Biochemist: The target is a nuclear transport factor 2 family protein from Roseobacteraceae.

Target sequence: MQTPSQLHQSGLEFLRAYNQCFYDKDLVALKGLYSSTSFTVFWDNHPNCDSNTLDDHFEKLSTFFSKGKLTESGSVEPLLIEELQTRASSGMLLVTAILRYQSAPIPGVRSSFVLVEEDGRWKALHIHHSFDPNEPA

Starting binder: LRKVSPKVRKYAAMALPLQIFGGGFESLIKDASGRDYLRRFVKRVARLRGEELTDEEVEEAIEFMLELYE

Predicted complex (target, then binder):
Amino acid sequence: MQTPSQLHQSGLEFLRAYNQCFYDKDLVALKGLYSSTSFTVFWDNHPNCDSNTLDDHFEKLSTFFSKGKLTESGSVEPLLIEELQTRASSGMLLVTAILRYQSAPIPGVRSSFVLVEEDGRWKALHIHHSFDPNEPA
Amino acid sequence: LRKVSPKVRKYAAMALPLQIFGGGFESLIKDASGRDYLRRFVKRVARLRGEELTDEEVEEAIEFMLELYE
């Protein structure tokens, strides 16, 4: 059984690996962070961005990572991890945080990750990203 | 890249990362509902910083985002 400090570290390590995969555009590594048995995501504040399967989610990500044009904000940057909290019960680890782009820190991305232990690693089976469009500066 | 005012460039650059985290942008803009949401979002980001965008400026911001995304 992991201690609260160990759970916090596991959540932090997961989020750092997650962010690094986006920075590197590394689909293979990113797929290794996701549950192989089930996956759903609410990706943004609009249902067009939801996925009920890993295949659908990765189709969207593959398209995103294949775009090579440099953006005005740069490529996807590693996000600052704020207000990290972890909760564990019945073989699941809930990780919540506020993720912020340094270049556009407000509104922050309010994120929840439901992790399950597969092959000795915590892997995401559900992700929920949202933001408060009215968050004050 | 198209030429846009500094104001339009600013808000397009602020809004795009929020909509493309994890590859959501292309899916968002696939239909009128998603584009309407994006228009409202860009306007709201500007209003949080005390600025009002015209409908033309909002459309310019979205077209600029499309070019940046490609």

All structures and effects on binding here are computed, and none has been tested experimentally.

The first round changes the binder by R9→A + L18→S + L28→V. What happens?

Structural biologist: Binder R9 forms a salt bridge with target E72, L18 rests on target P107, and L28 lies against target H46 and C49. The variant ranks far lower, with no reliable pose. Losing both charge pairing and nonpolar surface may be responsible.

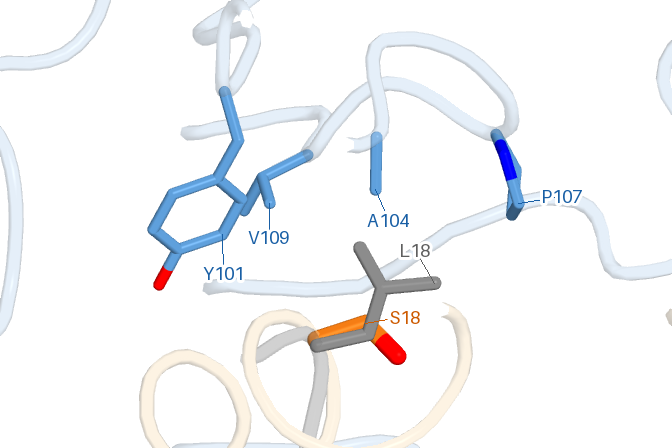
L18→S overlaid on the earlier pose, with the old side chain gray, the new orange, and target Y101, A104, P107 and V109 blue. Each close-up shows one of several predicted models, with close polar atoms joined by dashes; the description keeps to bonds found in a majority of the models.

Biochemist: Back to the start, then. What about G34→Y?

Structural biologist: G34, in helix 3, just grazes target H46 and N48. Tyrosine ranks far lower, and the binder cannot be placed confidently. There is probably no room for a ring.

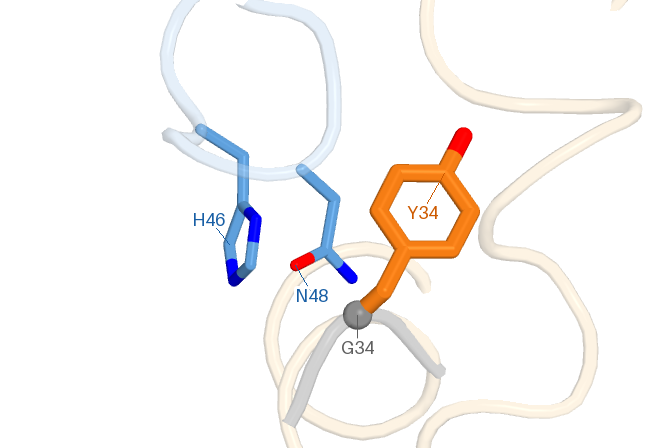
G34→Y overlaid on the earlier pose, near target H46 and N48.

Biochemist: And G34→R?

Structural biologist: Replacing that same glycine beside target H46 and N48 again ranks far lower, leaving the pose uncertain. Since a flexible, charged side chain also fails, size is the likelier problem.

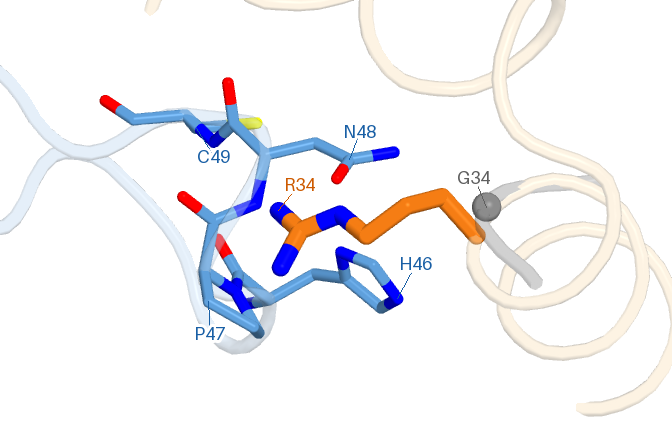
G34→R overlaid on the earlier pose, near target H46 through C49.

Biochemist: How does L18→H + D31→M fare?

Structural biologist: L18 touches target P107, and D31, in a binder loop, hydrogen-bonds to target N48. The pair ranks far lower, without a dependable pose. Histidine adds polarity at a nonpolar contact and methionine lacks the carboxylate, so either could hurt.

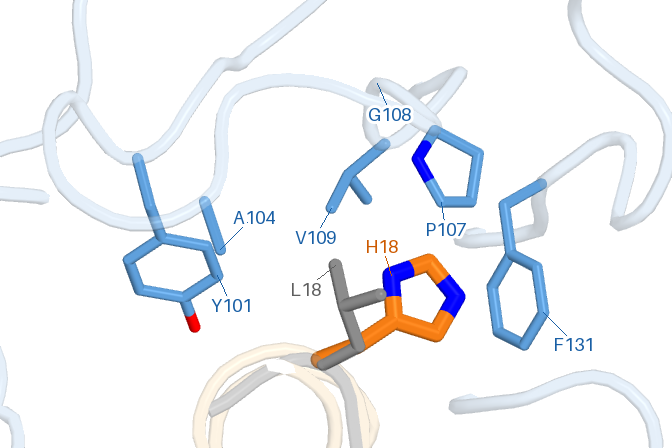
L18→H overlaid on the earlier pose, near target Y101, P107 and F131.

Biochemist: What about L28→I + Y69→F?

Structural biologist: L28 sits against target H46 and C49, and Y69, in helix 4, against target F64 and K67. This ranks lower, and its placement is unclear. Altered branching or the missing hydroxyl might matter, but their effects cannot be separated.

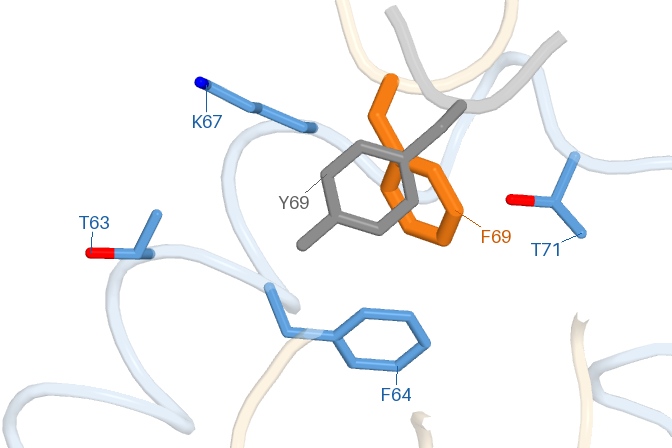
Y69→F beside target T63, F64, K67 and T71.

Biochemist: What does F21→M do?

Structural biologist: F21 reaches from a loop into a pocket of target Y18, W43, L79, L99 and H129. Methionine ranks about the same, so phenylalanine stays. M21 keeps the backbone hydrogen bond to W43 and the contact with L79, suggesting that another hydrophobic side chain can serve.

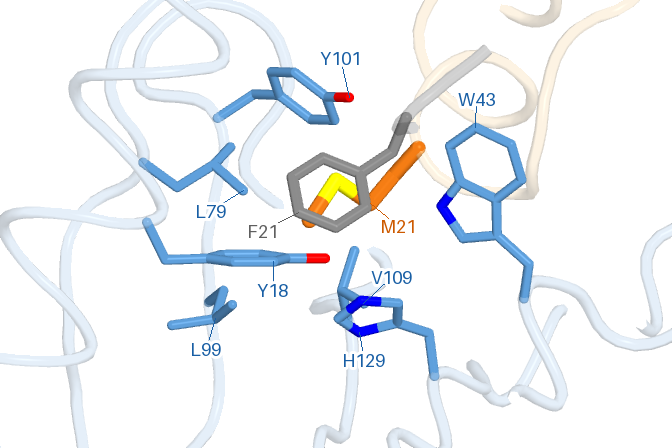
F21→M among target Y18, W43, L79, L99 and H129.

Biochemist: And R49→Y?

Structural biologist: R49, in helix 3, only brushes target I106. The variant ranks far higher and becomes the running best. Y49 lies against I106 and hydrogen-bonds to its backbone, and securing that loop probably helps. Elsewhere, binder Q19 gains a hydrogen bond to target N45, while binder E70 loses its salt bridge to target K67.

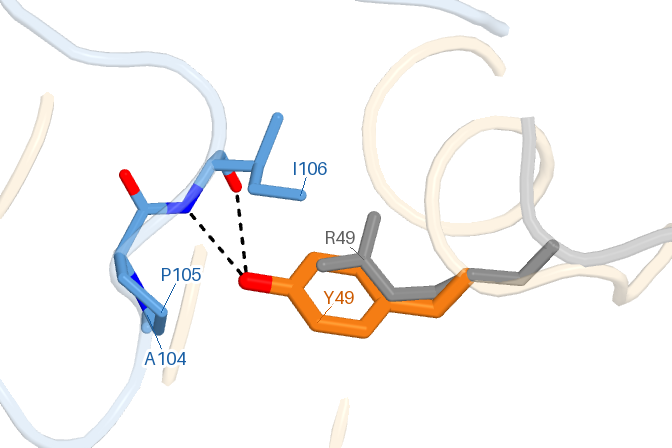
R49→Y beside target A104, P105 and I106.

Biochemist: With Y49 carried forward, what about F21→S + E26→L + L28→F?

Structural biologist: F21 fills the pocket, while in helix 2, E26 hydrogen-bonds to target T63 and L28 meets target H46 and C49. Together the mutations rank far lower, with no trustworthy pose. Serine may leave the pocket empty, though the other changes could contribute.

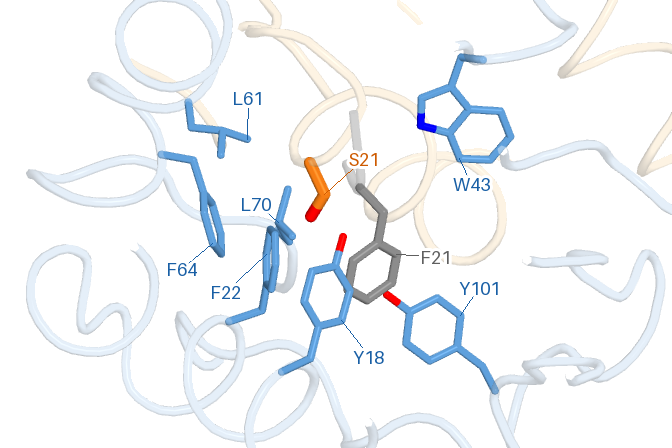
F21→S overlaid on the earlier pose, near target Y18, F22 and W43.

Biochemist: How about L48→H?

Structural biologist: L48, in helix 3, contacts target I106, P107, P136 and A137. Histidine ranks lower. It retains I106 and P136, but neighboring binder Y49 loses its hold on I106. This nonpolar patch seems to suit leucine better than a polar ring.

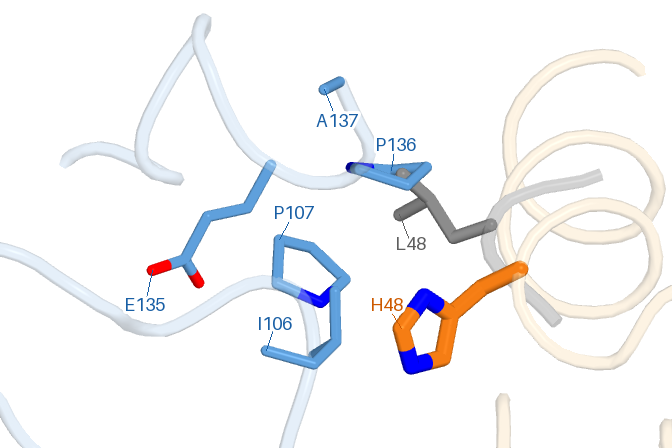
L48→H beside target I106, P107, P136 and A137.

Biochemist: What comes of S33→H + Y49→K?

Structural biologist: S33 hydrogen-bonds to target H46, and Y49 to the backbone of target I106. The result ranks far lower and has no convincing pose. Histidine may crowd H46, or lysine may fit the I106 loop poorly.

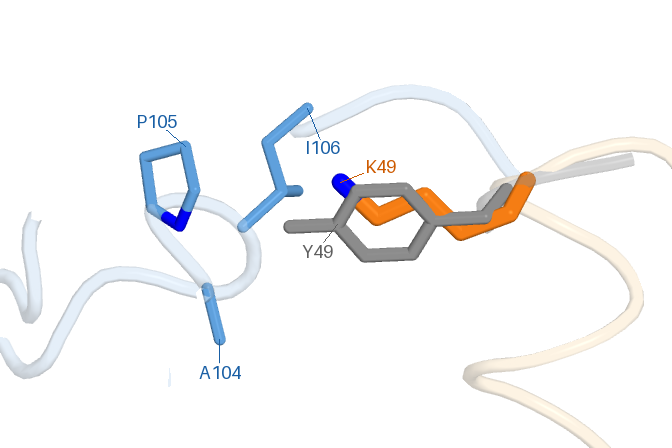
Y49→K overlaid on the earlier pose, near target A104, P105 and I106.

Biochemist: And P17→L + Y49→R?

Structural biologist: P17, in helix 1, touches target V76 and Y101, while Y49 holds target I106. The ranking is essentially unchanged, so neither mutation is kept. L17 meets target G74, E77 and Y101, and R49 now makes the same I106 contacts as tyrosine did. Apparently either residue can engage that loop in a suitable setting.

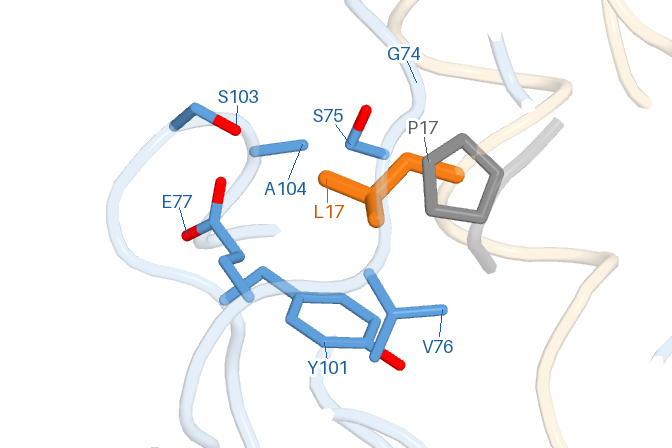
P17→L beside target G74, V76, E77 and Y101.

Biochemist: What about L28→A + F41→M + Y49→R?

Structural biologist: L28 contacts target H46 and C49, F41 target F131, and Y49 target I106. This combination ranks far lower, with its pose unresolved. Since arginine can be tolerated at 49, lost packing at 28 or 41 is the more plausible cause.

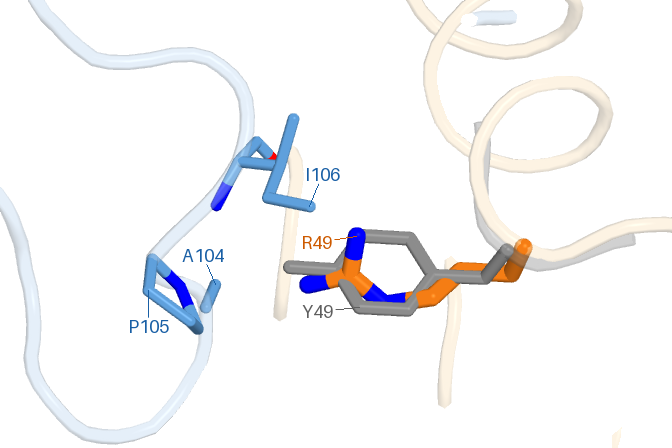
Y49→R overlaid on the earlier pose, near target A104, P105 and I106.

Biochemist: What does L28→Q do alone?

Structural biologist: It replaces the leucine against target H46 and C49, and ranks far lower. No reliable pose emerges. Glutamine is similar in size but polar, so this spot probably needs nonpolar packing.

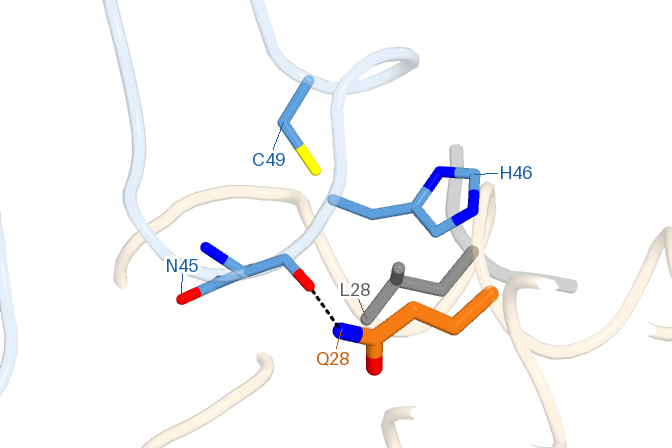
L28→Q beside target N45, H46 and C49.

Biochemist: And Y37→Q?

Structural biologist: Y37, in helix 3, leans on target N45. With glutamine the design ranks far lower and cannot be positioned with confidence. The broad aromatic face likely provides packing that a flexible amide cannot.

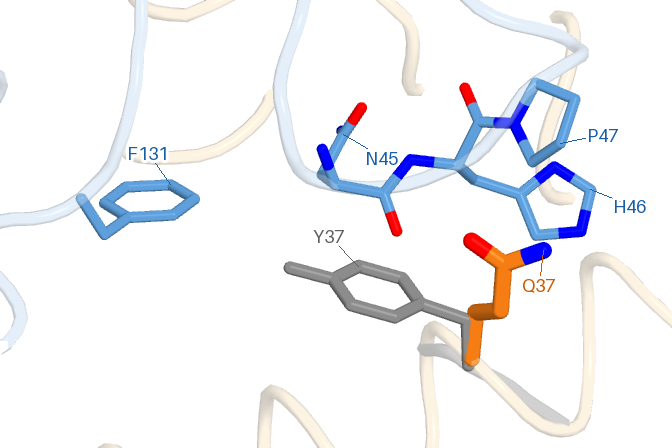
Y37→Q overlaid on the earlier pose, near target N45, H46, P47 and F131.

Biochemist: How does G22→I turn out?

Structural biologist: This loop glycine makes only glancing contact with target W43, C49, H57, K60 and L61. Isoleucine ranks lower. It packs against target W43, H129 and F131, but binder Q19 loses its hydrogen bond to target N45. The branched side chain may distort the loop, outweighing the added packing.

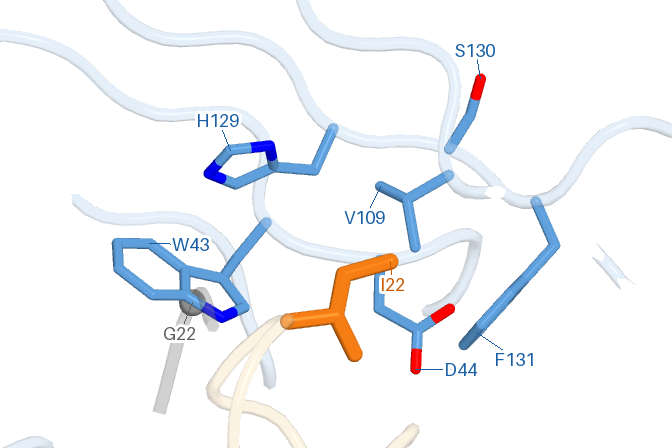
G22→I near target W43, H129 and F131, with the old binder overlaid on the new pose.

Biochemist: What about P17→L + I20→S + Y49→R?

Structural biologist: P17 touches target V76 and Y101, I20 target F64 and L70, and Y49 target I106. This ranks higher and becomes the running best. L17 meets target E77 and Y101, S20 keeps isoleucine's partners, and R49 hydrogen-bonds to the I106 backbone. The other two mutations made no difference as a pair, which points to serine in this setting. Its contacts don't explain why, though a smaller side chain might ease crowding.

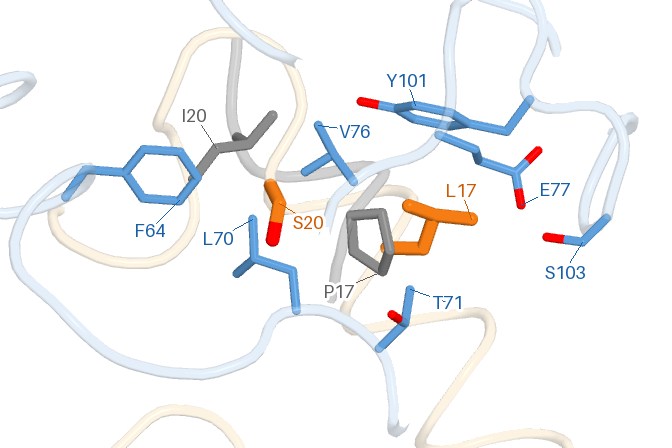
P17→L and I20→S beside target F64, L70, E77 and Y101.

Biochemist: Building on those three, what does M14→K do?

Structural biologist: M14, in helix 1, rests on target A104. Lysine ranks about level and is not kept. It preserves that contact and adds a hydrogen bond to the backbone of target S103, perhaps only replacing one with water.

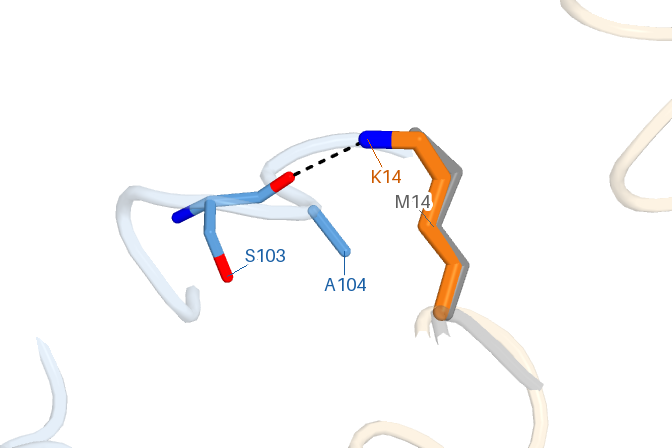
M14→K beside target S103 and A104.

Biochemist: And M14→K + E26→P?

Structural biologist: M14 touches target A104, while E26 now lies against target T63 and F64 and forms a salt bridge with target K67. The pair ranks higher, giving a new running best. K14 again reaches target S103, and P26 keeps the packing without the salt bridge. As lysine alone was neutral, proline likely drives the gain, possibly by stiffening the start of helix 2.

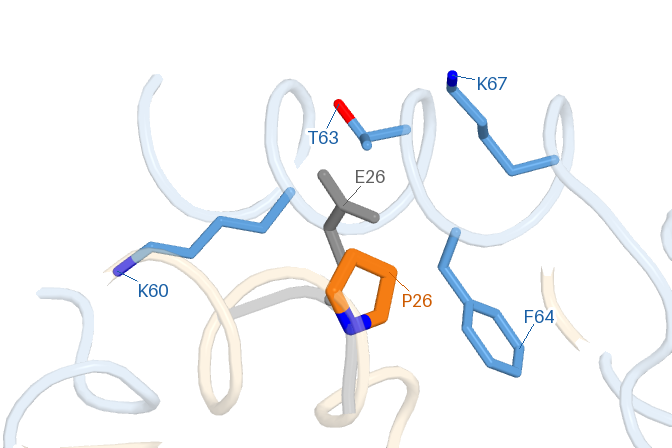
E26→P beside target K60, T63, F64 and K67.

Biochemist: From there, what about L18→Y + S20→Y + Y69→N?

Structural biologist: L18 contacts target A104 and F131, S20 target F64, and Y69 target K67 and G68. The variant ranks far lower, lacking a credible pose. The new tyrosines may overcrowd helix 1's contact face, while asparagine removes a ring from helix 4.

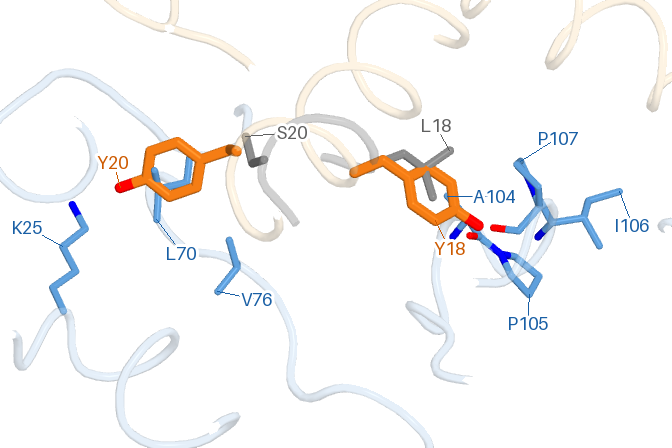
L18→Y and S20→Y overlaid on the earlier pose, near target L70, V76, A104 and P107.

Biochemist: Which design is best overall?

Structural biologist: The one carrying M14→K + P17→L + I20→S + E26→P, with position 49 back to arginine. It ranks far higher than the start, and its interface is predicted with confidence.

Its sequence: LRKVSPKVRKYAAKALLLQSFGGGFPSLIKDASGRDYLRRFVKRVARLRGEELTDEEVEEAIEFMLELYE

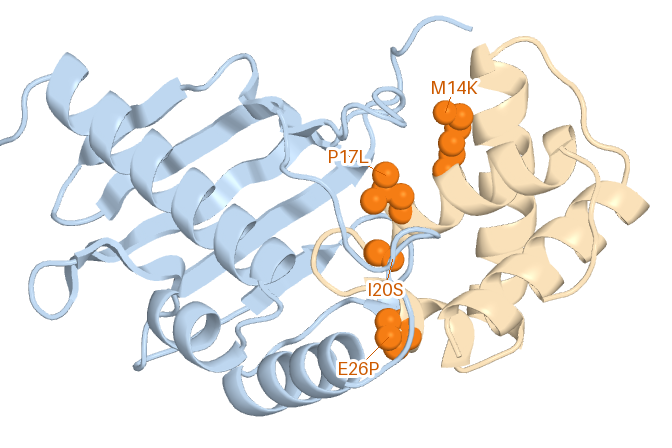
The final complex, with the target pale blue, the binder pale orange, and side chains that differ from the start as orange spheres.

Biochemist: So what does this target want from a binder?

Structural biologist: The predictions favor a hydrophobic side chain at binder position 21, phenylalanine or methionine, in the pocket around target W43 and L79. Along target N45 to C49, they favor leucine at 28, tyrosine at 37 and glycine at 34. Binder D31 and S33 add hydrogen bonds there, though neither is varied alone.

At target I106 and P107, the models prefer leucine at 48, beside a tyrosine or arginine at 49 that reaches the I106 backbone. Near target F64, they favor a small serine at 20 and proline at 26, seen alongside binder L17 and K14. The best design also keeps L18 and F41 against target F131, R9 paired with target E72, and Y69 against target K67.

The changes to avoid, by these predictions, are bulk at binder glycines 22 and 34, and polar replacements for the packing residues at 28, 37 and 48.